Nanobody substitutions against a DUF4160 domain-containing protein

Target, from a Rhodospirillaceae bacterium: MPRINDARQGIEISIFFGDHDPPYVHIYDAGQKAKVDIASGEIIEGRLSRSGYKKVTAWLDRNREFAMTKWDEFCR

Starting nanobody (VHH): QVQLQESGGGLVQAGGSLRLSCAASGTIDDIYQMGWYRQAPGKERELVAGIGDGFPPNYADSVKSRFTISRDNAKNTVYLQMNSLKPEDTAVYYCAAALRGDLLTLYWGQGTQVTVSS

The site centered on the target's I15–F17 loop and helical residues K70, E73 and F74. At the start, binder Q33 and N58 hydrogen-bonded to that loop's backbone, binder Y37, L47 and L106 gathered around target F17, and CDR3 reached along the helix. Numbering is sequential along each chain and follows no antibody scheme.

All structures and changes in binding were predictions, with nothing measured. Every substitution was in the binder, and each step was compared with the reference, the best design up to then.

1. A98→T was computed to be favorable and became the reference. In CDR3, alanine had touched only target F74, whereas threonine reached both F74 and F17. Binder L47 also gained contact with target G18. The slightly larger side chain probably filled space beside the two aromatic rings.

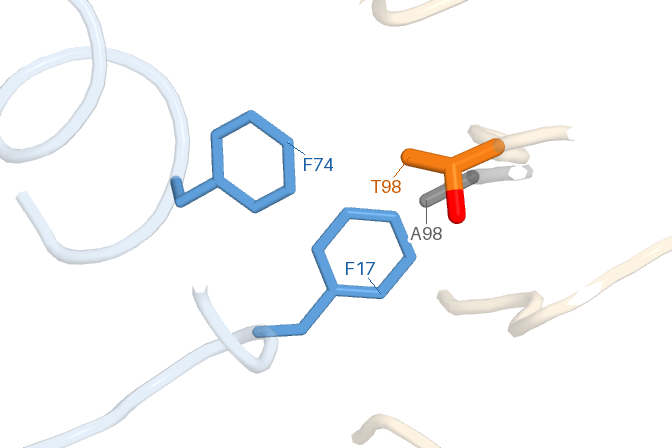
A98→T beside target F17 and F74, with the old side chain gray, the new one orange and target residues blue. Each close-up shows one of several predicted models, with close polar atoms joined by dashes; the text counts only contacts that most of the models share.

2. Q33→D was expected to hurt greatly and was dropped. This CDR1 glutamine had hydrogen-bonded to the backbone of target I15 and F17 while lying against F16 and F17. The variant could not be placed reliably. Aspartate is shorter, charged and unable to donate a side-chain hydrogen bond, which plausibly made it a poor partner for that backbone.

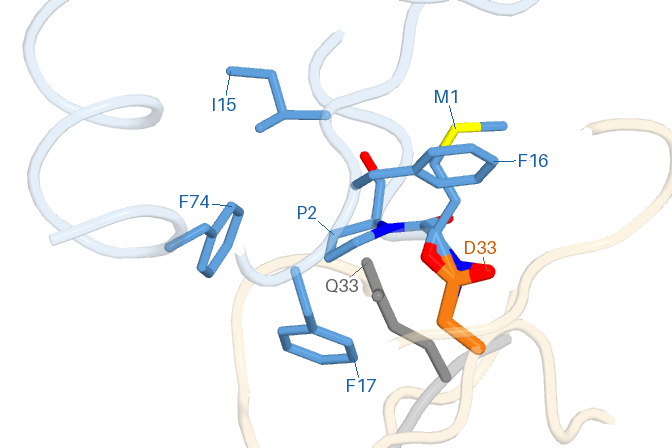
Q33→D with target I15, F16 and F17.

3. D102→P + L106→Q underperformed badly in silico and was set aside. In CDR3, D102 had only grazed target R3, while L106 had rested on target F17, E73 and F74. No dependable complex emerged. A polar amide may have suited the aromatic patch poorly, although proline could also have distorted the loop.

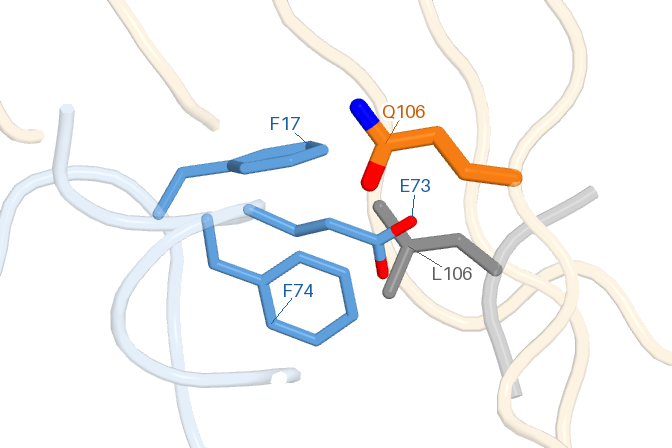
L106→Q with target F17, E73 and F74.

4. D29→W + Q33→S + L104→E was computed to be strongly unfavorable, and the reference stood. D29 in CDR1 had made no lasting contact, but Q33 had supplied bonds to the target backbone, and L104 in CDR3 had sat against target S14, I15, W59 and K70. The new binding geometry was uncertain. Serine's short reach or glutamate's charge in largely nonpolar surroundings could have been responsible.

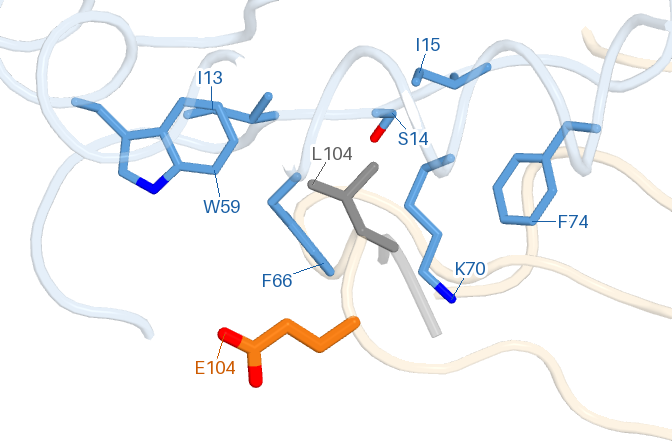
L104→E with target S14, I15, W59 and K70.

5. Y32→I + G35→S was expected to hurt severely and was discarded. In CDR1, Y32 had leaned on target S14 and F16, and G35 had just brushed target F17. With no trustworthy model of the variant, loss of the ring could not be distinguished from crowding at the former glycine.

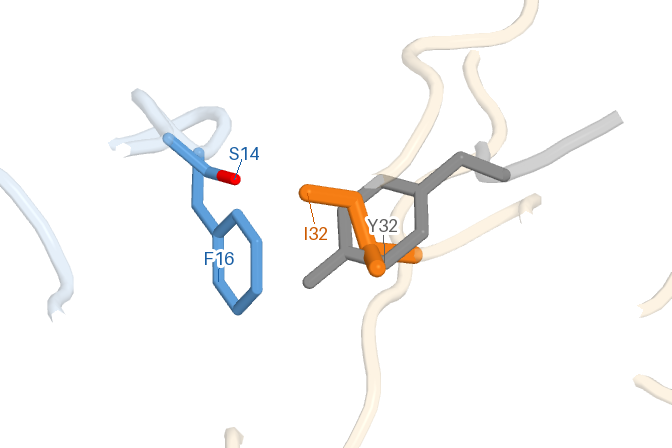
Y32→I with target S14 and F16.

6. L103→I underperformed by a wide margin in silico and was not kept. In the reference, this CDR3 leucine touched target E12 and S14. Isoleucine met target P2, I13 and S14, and binder L104 gained target F66. These contacts did not explain the decline.

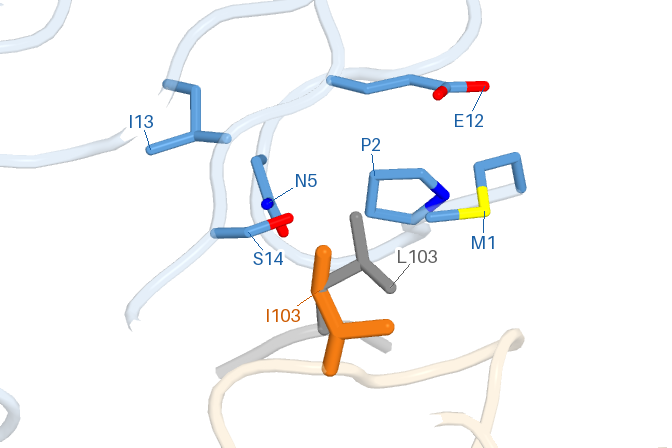
L103→I with target P2, E12, I13 and S14.

7. R100→G + L103→P + L104→G greatly outperformed the reference in silico and replaced it. The binder shifted on the target. Position 103 moved from target E12 and S14 to R3 and I4, while position 100 traded a glancing contact with target N5 for one with R3. G104 gave up the leucine's packing but kept the backbone hydrogen bond to target K70. Binder Y32 left target F16 for P2 and R3, hydrogen-bonding to the latter, and binder Y37 lost its contacts with target F17 and F74. Glycine and proline may have reshaped CDR3 to fit the target's N-terminus, and removing a positive charge near target R3 may have helped, but no substitution was tested alone.

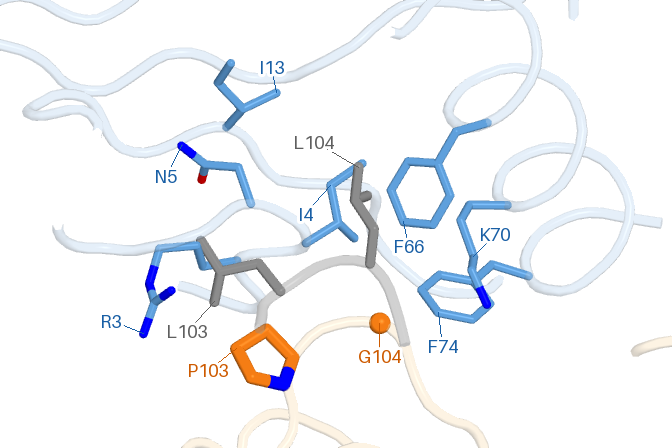
L103→P + L104→G with target R3, I4, N5 and K70.

8. Y32→L + G52→T was expected to help and was carried forward. L32 stayed against target P2 and R3, without tyrosine's hydrogen bond. In CDR2, T52 reached target F16, where glycine had made no steady contact. Binder F55 gained target M1, binder P103 gained target N5, and the backbone of binder G100 bonded to target R3. Broader coverage of the site probably outweighed the lost bond, though the credit belonged to the pair.

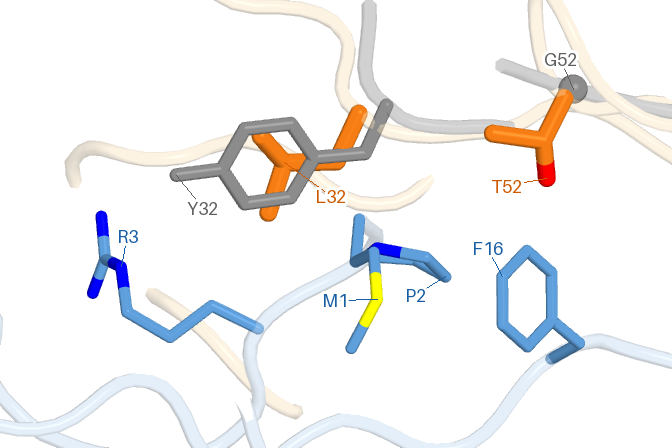
Y32→L + G52→T with target M1, P2, R3 and F16.

9. T52→W + N58→W + G104→Q was computed to be highly unfavorable and was rejected. T52 had touched target F16, and G104 had bonded to target K70. N58 in CDR2 had lain against target G18, hydrogen-bonding to D19 and the F17 backbone. The variant found no convincing placement, perhaps because two indole rings crowded the target loop and displaced those bonds.

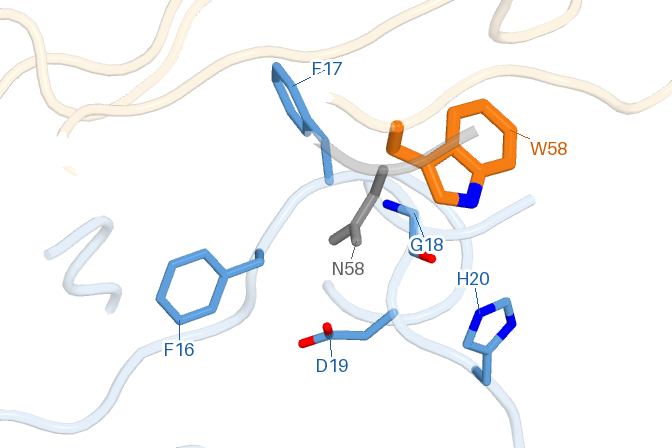
N58→W with target F17, G18 and D19.

10. L32→W + Q33→W underperformed heavily in silico, leaving the reference unchanged. L32 had fitted against target P2 and R3, and Q33 among target P2, F16 and F17. The new contacts could not be established. Tryptophans were probably too bulky here and unable to reproduce glutamine's bonds to the target backbone.

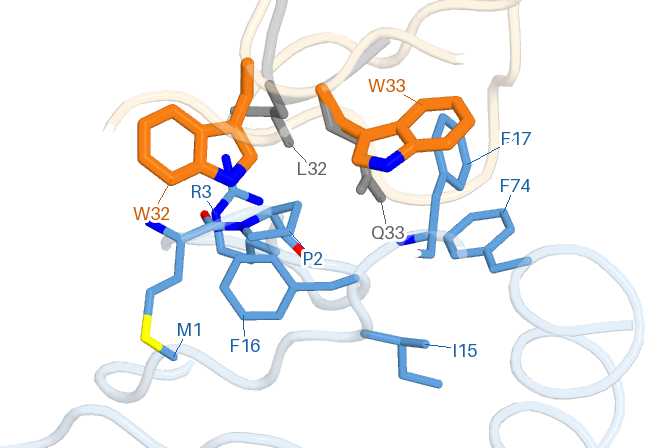
L32→W + Q33→W, overlaid on the earlier design's pose, with target P2, R3, I15, F16 and F17.

11. L106→F was expected to hurt substantially and was dropped. Leucine had nestled against target F17 and F74, whereas the variant gave no reliable arrangement. Hydrophobicity alone seemed insufficient, since a larger, rigid ring may not fit where a branched chain does.

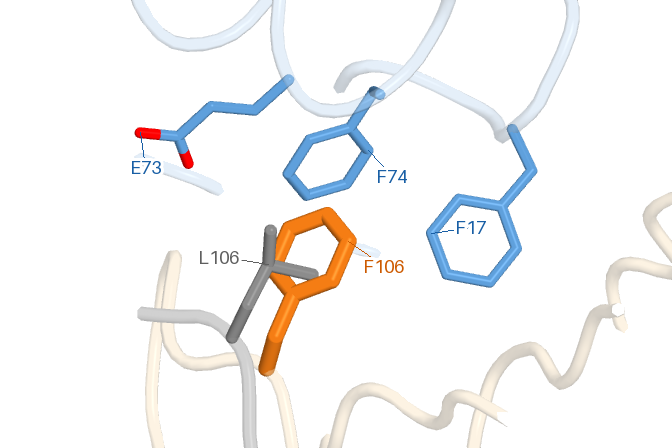
L106→F with target F17, E73 and F74.

12. L32→S + F55→L was computed to be roughly neutral, so the reference was retained. S32 kept target P2 but lost R3, and L55 in CDR2 kept target F16 but lost M1. Those lost contacts appeared dispensable, unless the two substitutions offset each other.

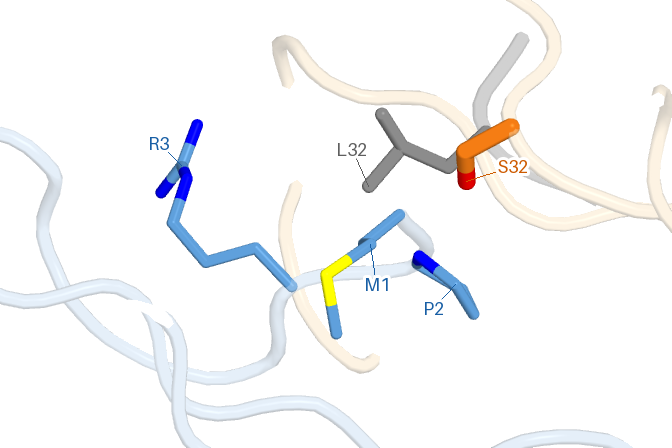
L32→S with target M1, P2 and R3.

13. Q33→I + T52→I + Y59→T was computed to be very unfavorable and was discarded. T52 had contacted target F16, and Y59 in CDR2 had only skimmed target H20. The variant's position remained unresolved. Isoleucine at 33 could not have made the side-chain bonds to target I15 and F17, a likely cause that this step did not isolate.

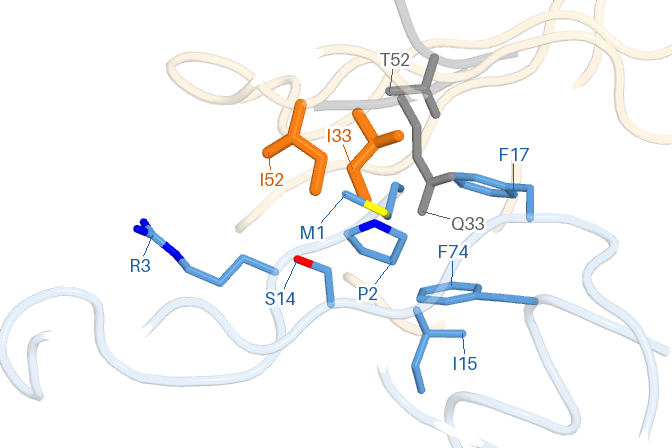
Q33→I + T52→I with target P2, I15 and F17.

14. Q33→N underperformed sharply in silico and was not adopted. Asparagine still touched target P2 and F17 and bonded to the I15 backbone, but it lost the F17 backbone bond and the F16 contact. Binder L106 picked up target E73. With the same amide on a chain one methylene shorter, the result suggested that reach mattered.

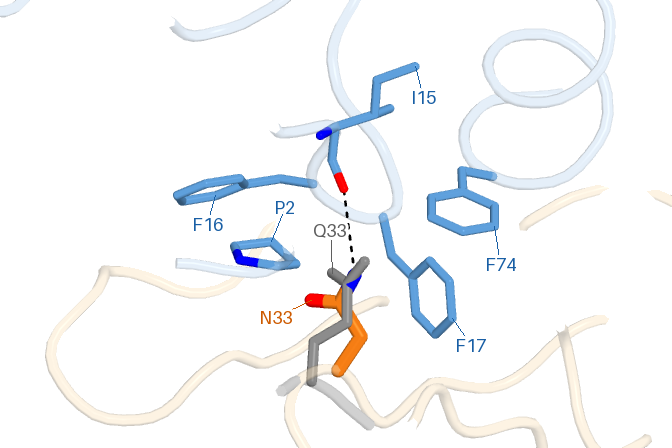
Q33→N with target P2, I15, F16 and F17.

15. L32→I + Q33→E + T52→D was expected to hurt greatly, and the reference stood. The original residues had covered target P2, R3 and the I15–F17 stretch, but the variant yielded no credible complex. Glutamate has glutamine's length without its donor group, and two carboxylates near backbone carbonyls and aromatic rings were probably costly to bury.

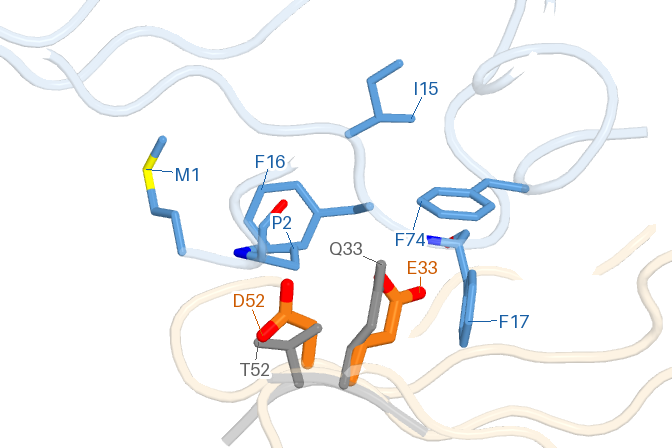
Q33→E + T52→D, overlaid on the earlier design's pose, with target I15, F16 and F17.

16. G50→D + T98→A + L106→Y was computed to be strongly unfavorable and was rejected. G50 in CDR2 had lightly touched target F17, and T98 and L106 had both met target F17 and F74. The binding mode became uncertain. Added charge, reversal of step 1 and a ring at 106 could each have disturbed this patch.

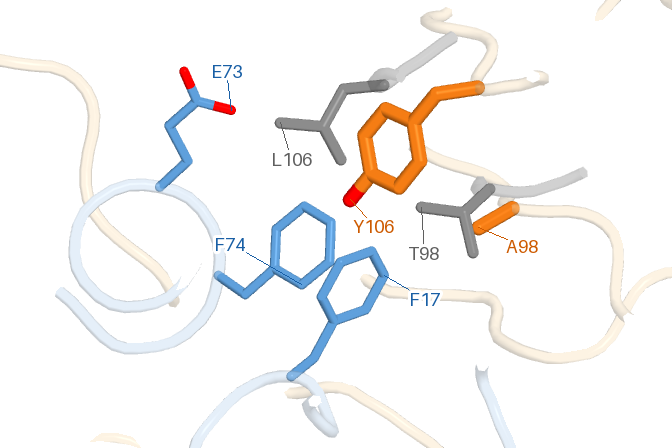
T98→A + L106→Y with target F17, E73 and F74.

The best design came from step 8 and carried Y32→L + G52→T + A98→T + R100→G + L103→P + L104→G. It far outperformed the start in silico, and its interface was modelled with confidence.

Final sequence: QVQLQESGGGLVQAGGSLRLSCAASGTIDDILQMGWYRQAPGKERELVAGITDGFPPNYADSVKSRFTISRDNAKNTVYLQMNSLKPEDTAVYYCAATLGGDPGTLYWGQGTQVTVSS

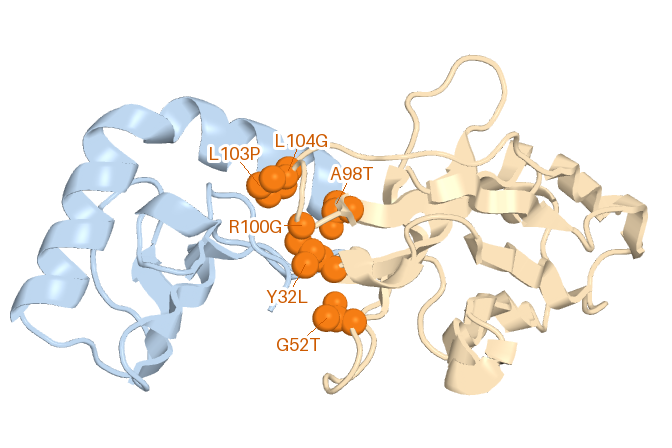
The whole final complex, with the target pale blue, the binder pale orange and side chains that differ from the start as orange spheres.

The predictions favored a binder that hydrogen-bonded to the backbone of the target's I15–F17 loop and fitted modest side chains around target F16, F17 and F74. The clearest preferences in the binder were glutamine at 33, for its reach and neutral amide, threonine at 98 and leucine at 106. Binder T52 and N58 also held the loop, while framework Y37 and L47 bonded to the backbone of target E73 and R76, respectively. In CDR3, G100, P103 and G104 were favored as a group, meeting target R3–N5 and K70 through backbone bonds and the proline ring. Binder positions 32 and 55 tolerated smaller residues together. The predictions argued against shortening or charging Q33, putting an aromatic ring at 106 and, on the weaker evidence of combined substitutions, adding tryptophans or acidic groups near the target's phenylalanines.